Shaping a minibinder against Bacillus RNA polymerase

How does a small protein hold on to a surface that is both oily and charged? That was the problem at this site on Bacillus RNA polymerase, where helices displayed leucine, isoleucine and aromatic rings among lysines. A partner had to cover the nonpolar groups while leaving the charges either paired or in water.

The target sequence, possibly a single domain, was: MLMIFNSEEDLIIAMKKHDQDALKEVIDQYGKLILYIIHKSLSTPIEKQYVDDCYNDVFTVIWFNIDQFDNVKSGIIAAFYRYHV

The starting binder, 90 residues long, was: MSEREEAEMLTYEDLNESQRDILAAFVAFLIRDELSKVAPVEVEEARLSDGYLRLRIRVNGRLHEYRIPAEGKKLPEISEQVERVIEELA

Predicted complex (target, then binder):
Amino acid sequence: MLMIFNSEEDLIIAMKKHDQDALKEVIDQYGKLILYIIHKSLSTPIEKQYVDDCYNDVFTVIWFNIDQFDNVKSGIIAAFYRYHV
Amino acid sequence: MSEREEAEMLTYEDLNESQRDILAAFVAFLIRDELSKVAPVEVEEARLSDGYLRLRIRVNGRLHEYRIPAEGKKLPEISEQVERVIEELA
Repeated sequence: MLMIFNSEEDLIIAMKKHDQDALKEVIDQYGKLILYIIHKSLSTPIEKQYVDDCYNDVFTVIWFNIDQFDNVKSGIIAAFYRYHV
Repeated sequence: MSEREEAEMLTYEDLNESQRDILAAFVAFLIRDELSKVAPVEVEEARLSDGYLRLRIRVNGRLHEYRIPAEGKKLPEISEQVERVIEELA
């Protein structure tokens, strides 16, 4: 896998062009942290059934709304507020 | 090791600046969500930097400040200290 993103600025630019390698890099960099946060937010056995859906929804929101954000971090935070994670 | 277990092994030092800002935002959300059940609350600052989690939490108009050591800590260890702060202020 070629990693072509030298900075957060390069990453957000590529995300705004909907570069699939940029999305993969966003998931590689943030996925573990986001999964931890979601597991802390969804604590009951019933809520745990939705962890994978919530995880995918975070990145879906970022992907389709990236034009609204100056960086990936802001997009992730906004996604959490929408889902009350 | 599952993805959840791998995430639980992350340390403060494994996080870059953006990841630390994301975690701090979540900590602020968690504090507001839990304490608002018992009192008017505002999280005036939640910042994970310089080896500490810095918290400024106003509860019933009274400011409480914390500096939680983060160096060498795994994410569950940091969150456990946040839970202790919430319990103290609740």

Every structure and binding outcome here was computed, with no affinity measurement behind it. Each round made replacements in the best binder so far, which I will call the template.

Round 1 combined Q19I and F26R in the binder's second helix. Q19 had hydrogen-bonded to the backbone of target Q29 and touched target Y30 and L33, while F26 lay against target I37 and K40. Predicted binding under this pair was severely impaired. The variant could not be placed reliably on the target, so there were no new contacts to explain the loss, and the template stayed.

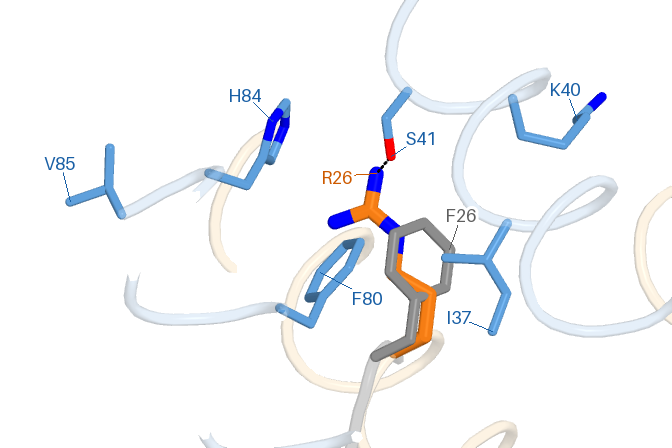
F26R, with the old side chain gray, the new one orange, and target residues including I37, K40 and F80 blue. The close-ups each come from a single predicted structure, whose polar contacts are dashed; the description keeps to bonds found in a majority of the models.

Round 2 made F29I and L30Y farther along that helix. F29 had rested on target Y81, H84 and V85, whereas L30 had no steady partner. Introducing the pair increased predicted affinity, and this became the template. I29 kept only target Y81, the new tyrosine grazed target K40, and binder I22 gained target F80. Perhaps the helix settled more snugly, though neither replacement could be credited alone.

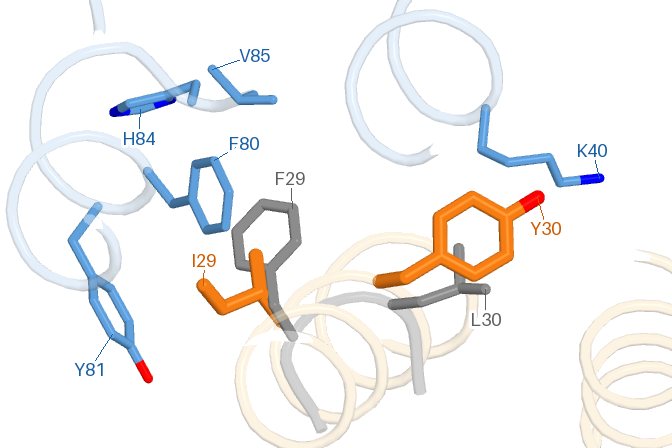
F29I and L30Y with target K40, F80, Y81, H84 and V85.

Round 3 paired E6S, in the first helix, with F26V. E6 had only brushed target K32, while F26 now spanned target I37, K40, S41, F80 and V85. The outcome was a large loss of predicted binding, and the pair was dropped. S6 hydrogen-bonded to target K32, but V26 reached only target I37 and F80, and binder I22 lost F80. Valine was probably too short to cover the ring's patch.

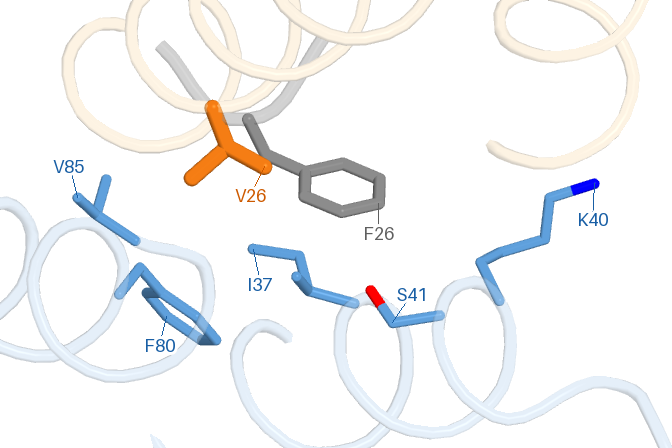
F26V with target I37, K40, S41, F80 and V85.

Round 4 tried R4Y in the first helix and L75R in the third. R4 had touched target H39, near the like charge of K48. L75 had leaned on target Y36 and hydrogen-bonded to it through its own backbone. The prediction placed this variant far below the template, which stayed. Neither new residue held a steady contact, and binder E8 and P76 lost target Y36, although binder E77 bonded to target Y36 and K40. Disturbed packing around that tyrosine was a plausible cause.

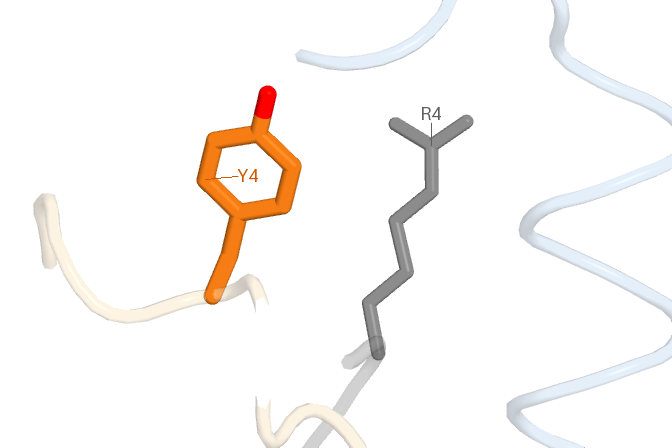
R4Y, with the old binder laid onto the new pose.

Round 5 made R4A, at the contact with target H39, and Q19E, where glutamine bonded to the backbone of target Q29. There was reason to expect much weaker binding, so neither was kept. A4 still touched target H39, and E19 still touched target Y30 and L33, but the hydrogen bond was gone. A carboxylate cannot donate to a backbone carbonyl as an amide can, and an unpaired charge there may have added to the cost.

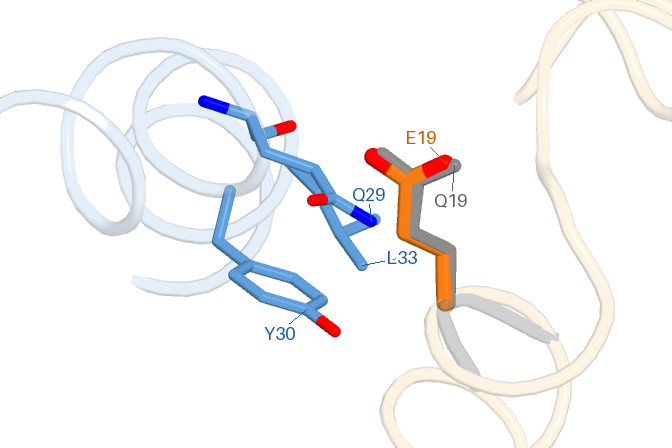
Q19E with target Q29, Y30 and L33.

Round 6 removed that same glutamine side chain with Q19G and added L23F, one turn along, where leucine had touched target L33 and I37. When these went in, we saw tighter predicted binding, and both entered the template. G19 made only glancing contact, but F23 covered target L33 and Y36. Binder L10 and L15 also reached target L33, and binder A7 reached target L35. The extra nonpolar packing may have outweighed the lost hydrogen bond.

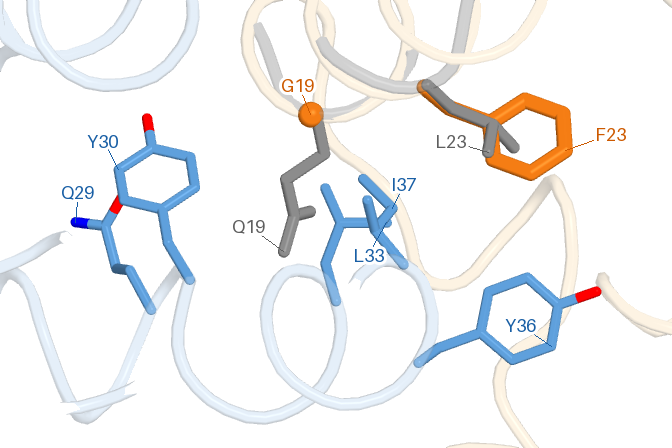
L23F and Q19G with target Q29, Y30, L33, Y36 and I37.

Round 7 combined I22L and F26I in the second helix. I22 had sat among target Y30, L33, K73, I76 and F80, and F26 against target I37 and K40. Modelled binding under these replacements was greatly impaired, and they were discarded. No dependable arrangement of the complex emerged, so I can only suggest that shape mattered, since both side chains remained nonpolar.

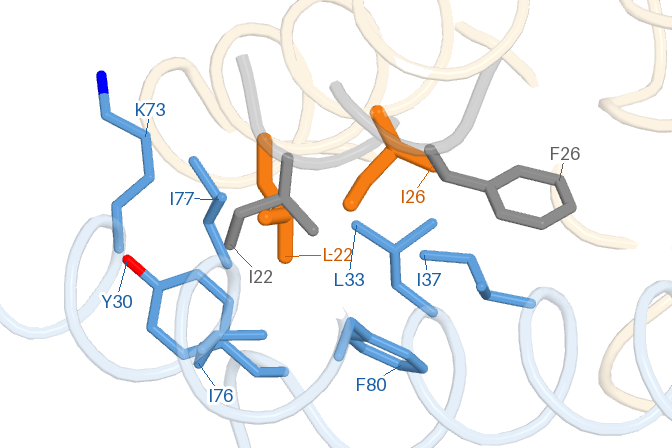
I22L and F26I with target residues including Y30, L33, I37 and F80.

Round 8 put I22Y and F26W into those same two sets of contacts. Introducing them sharply decreased predicted affinity, leaving the template in place. W26 kept target I37 and K40 and hydrogen-bonded to S41. Y22 touched target Y30, L33 and V72 but lost K73, I76 and F80. Despite new hydrogen bonds from binder N16 and S18, the larger rings seemed to have displaced the helix, as binder D21 lost its salt bridge to target K73.

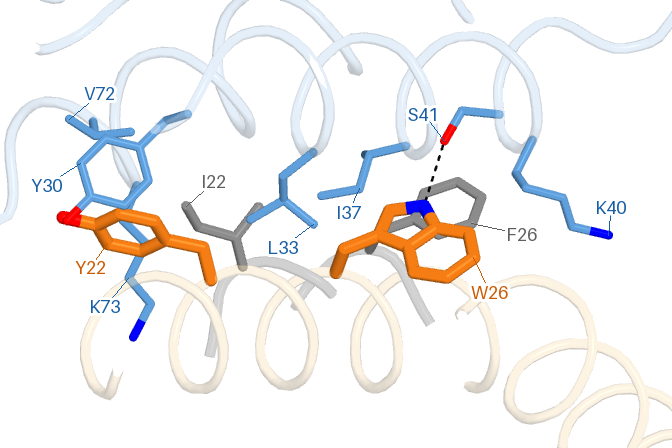
I22Y and F26W with target residues including Y30, I37, S41 and V72.

Round 9 made G19N and L75T. The glycine had scarcely met target Y30 and L33, and the leucine lay on target Y36. The computed outcome was a large loss of binding, and neither was retained. N19 restored the bond to the backbone of target Q29, and T75 still touched target Y36. However, binder L15, F23 and Y30 lost target L33, Y36 and K40, respectively. One hydrogen bond apparently could not pay for that packing.

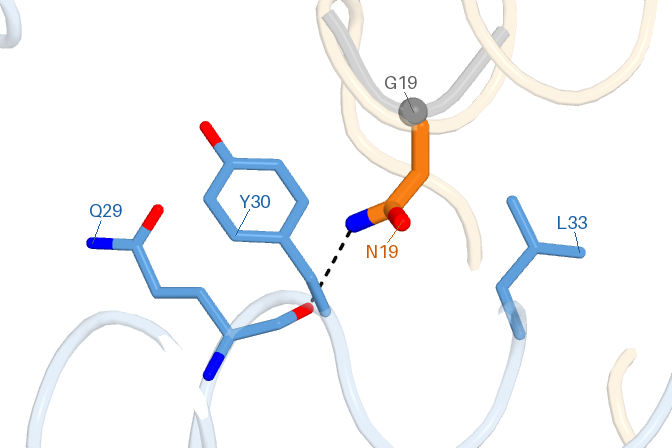
G19N with target Q29, Y30 and L33.

Round 10 brought S18Y and F23V into the second helix. S18 had touched target Y30 and K73, and F23 target L33 and Y36. The calculation put the pair far below the template, which stood. It gave no trustworthy bound structure, so crowding at position 18 and a gap at 23 remained guesses.

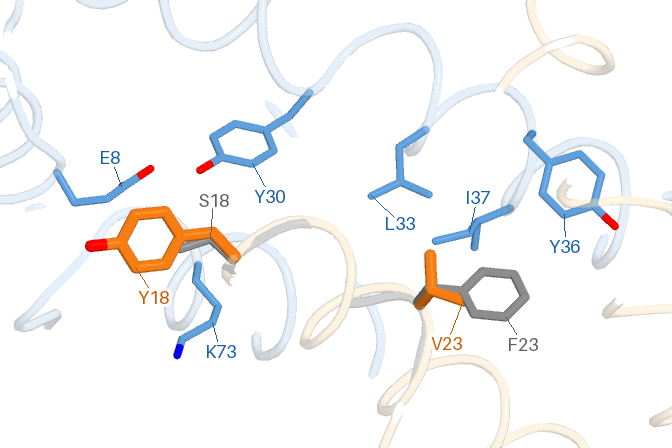
S18Y and F23V laid onto the earlier design's pose, with target residues including Y30, L33, Y36 and K73.

Round 11 made a single replacement, D33R, late in the second helix, where aspartate had just skimmed target H84. There was reason to expect stronger binding, and the variant became the template. R33 hydrogen-bonded to both the backbone and side chain of target S41, while binder F26 added target S41 and V85. The gain belonged to this one replacement, probably because arginine offered reach and hydrogen-bond donors that aspartate lacked.

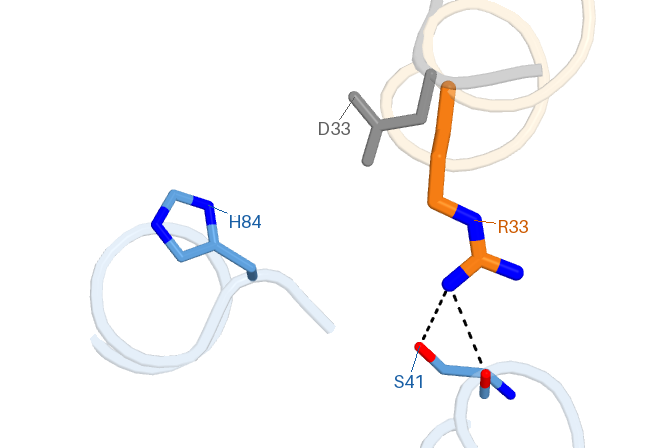
D33R with target S41 and H84.

Round 12 combined F26R and I29M. F26 had covered target I37, K40, S41 and V85, and I29 had touched target Y81. With these in place, we saw roughly steady predicted binding, and the template was unchanged. R26 lay against target I37 and F80 and hydrogen-bonded to S41, while M29 touched target F80 and Y81. Arginine's long stem may have partly substituted for the ring, with methionine helping to offset contacts lost by binder F23, Y30 and R33.

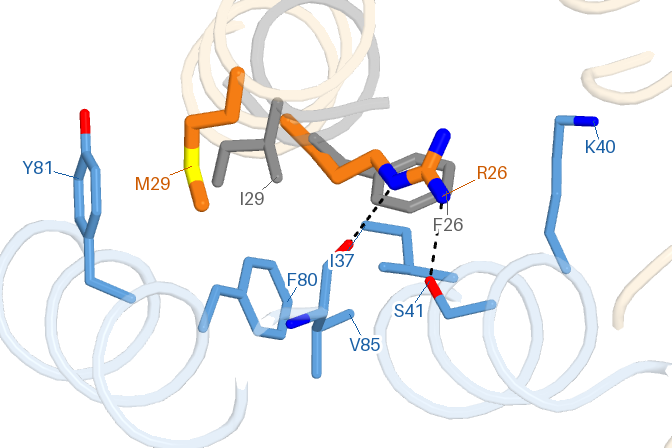
F26R and I29M with target residues including I37, S41, F80 and Y81.

Round 13 paired R4Q, beside target H39, with I22Y, in the cluster of target Y30, L33, K73, I76 and F80. Predicted binding was badly impaired, and the pair was set aside. Q4 kept target H39, and Y22 hydrogen-bonded to target E8 but lost F80. Binder S18 also lost target K73, and the D21 salt bridge broke again, suggesting that tyrosine disturbed its neighbours.

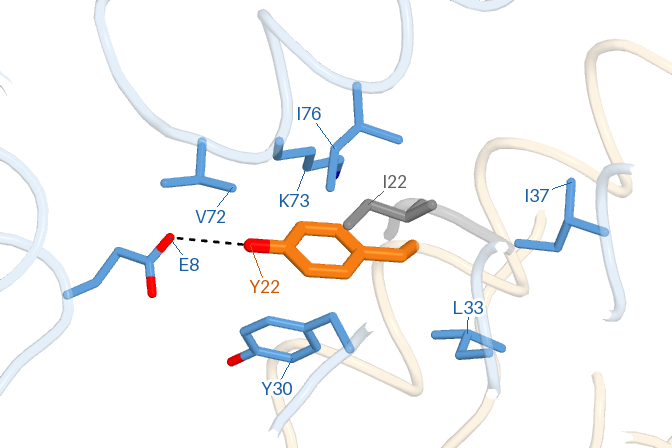
I22Y with target residues including E8, Y30, L33 and K73.

Round 14 tested S18E alone, where serine touched target Y30 and K73. Introducing it left predicted affinity essentially unchanged, and it was not carried forward. E18 kept both contacts and added target E8, so repulsion between the two acids may have cancelled any benefit from extra packing.

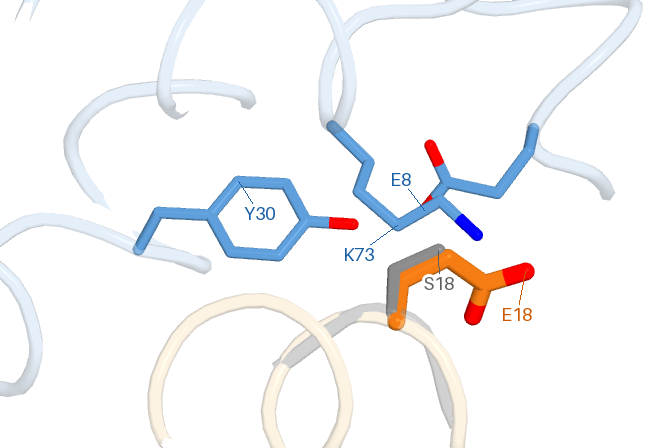
S18E with target E8, Y30 and K73.

Round 15 made R4E and, in the third helix, S79D. R4 had touched target H39 near K48, and S79 had hydrogen-bonded to target Y36. The outcome was no real change in modelled binding, so the template stayed. E4 kept target H39 and formed a salt bridge with K48, while D79 kept the hydrogen bond and pressed against target Y36 and K40. These gains were perhaps offset as binder A7 lost target L35 and binder F23 lost target Y36.

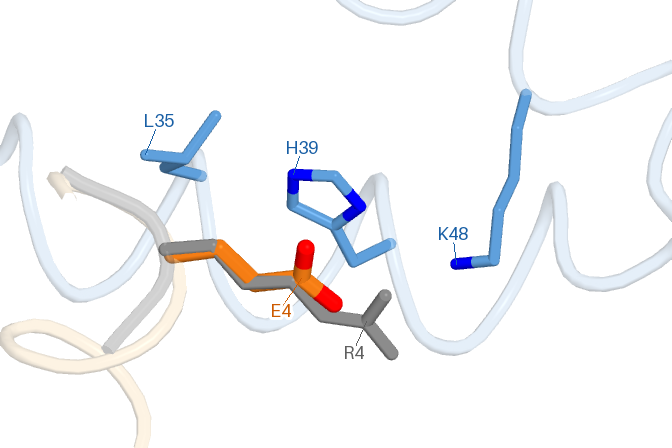
R4E with target L35, H39 and K48.

Round 16 tried R4Y and I22W, replacing the arginine on target H39 and the isoleucine that reached from target Y30 to F80. The prediction ranked this far below the template, and it went no further. Y4 spread over target L35, Y36 and H39, while W22 traded target F80 for V72. Binder S18 and the D21 salt bridge again lost their hold on target K73, pointing to excess bulk at position 22.

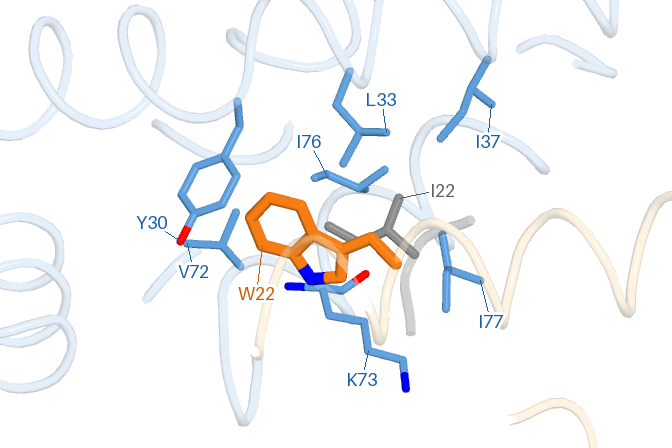
I22W with target residues including Y30, L33, V72 and K73.

Round 17 combined L10W, in a binder loop that touched target K32 and L33, with I22M in that same cluster around target I76 and F80. There was reason to expect far weaker binding, and the template was retained. The modelled complex was too uncertain to show whether the bulky tryptophan, the flexible methionine or both were responsible.

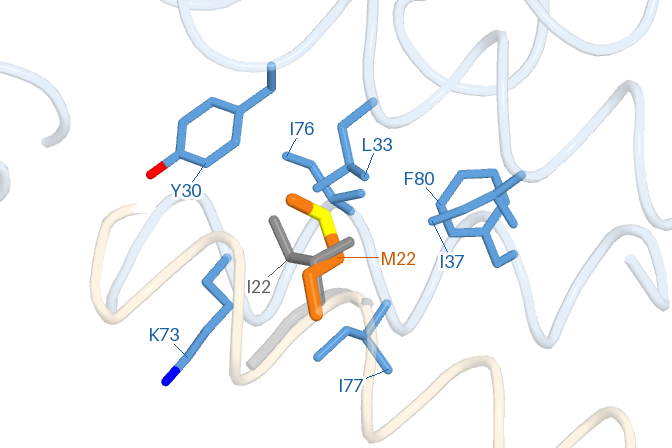
I22M with target residues including Y30, L33, I76 and F80.

Round 18 made F26I and I29V, where the ring had spanned target I37, K40, S41 and V85 and the isoleucine had met target Y81. On introducing them, we saw looser predicted binding, and neither was kept. V29 held target Y81, but I26 touched only target I37 and F80, and binder F23 and Y30 lost target Y36 and K40. The shorter side chains probably covered this surface less well.

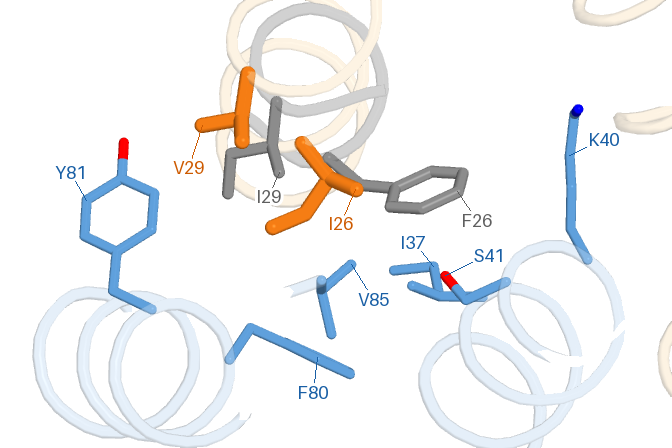
F26I and I29V with target residues including I37, K40, F80 and Y81.

The best design overall was therefore the template from round 11. It carried Q19G, L23F, F29I, L30Y and D33R, had a confidently modelled interface, and was predicted to bind far better than the start.

Its sequence was: MSEREEAEMLTYEDLNESGRDIFAAFVAIYIRRELSKVAPVEVEEARLSDGYLRLRIRVNGRLHEYRIPAEGKKLPEISEQVERVIEELA

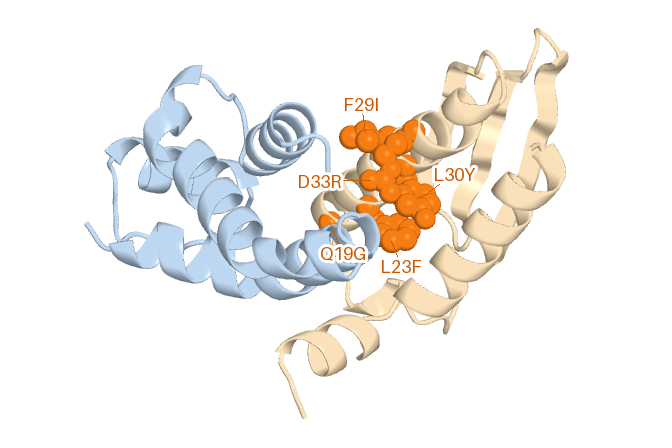
The whole final complex, with the target pale blue, the binder pale orange, and side chains that differ from the start as orange spheres.

So what did this target want? The predictions favored a binder whose second helix carried a closely fitted nonpolar face. Isoleucine suited position 22, among target Y30, L33, I76 and F80. Every alternative fared much worse, although each came with another replacement. Position 26 favored reach across target I37 toward S41, supplied by phenylalanine, with arginine tolerated alongside M29. Glycine at 19 with phenylalanine at 23, and isoleucine at 29 with tyrosine at 30, were favored as pairs.

Around that face, the predictions favored binder R33 bonding to target S41, along with designs that kept binder D21 paired with target K73 and binder L75, P76 and S79 gathered around target Y36. They disfavored variants with large rings at 22 or short branched side chains at 26, and gave no reward for a new hydrogen bond or salt bridge that came at the expense of existing packing.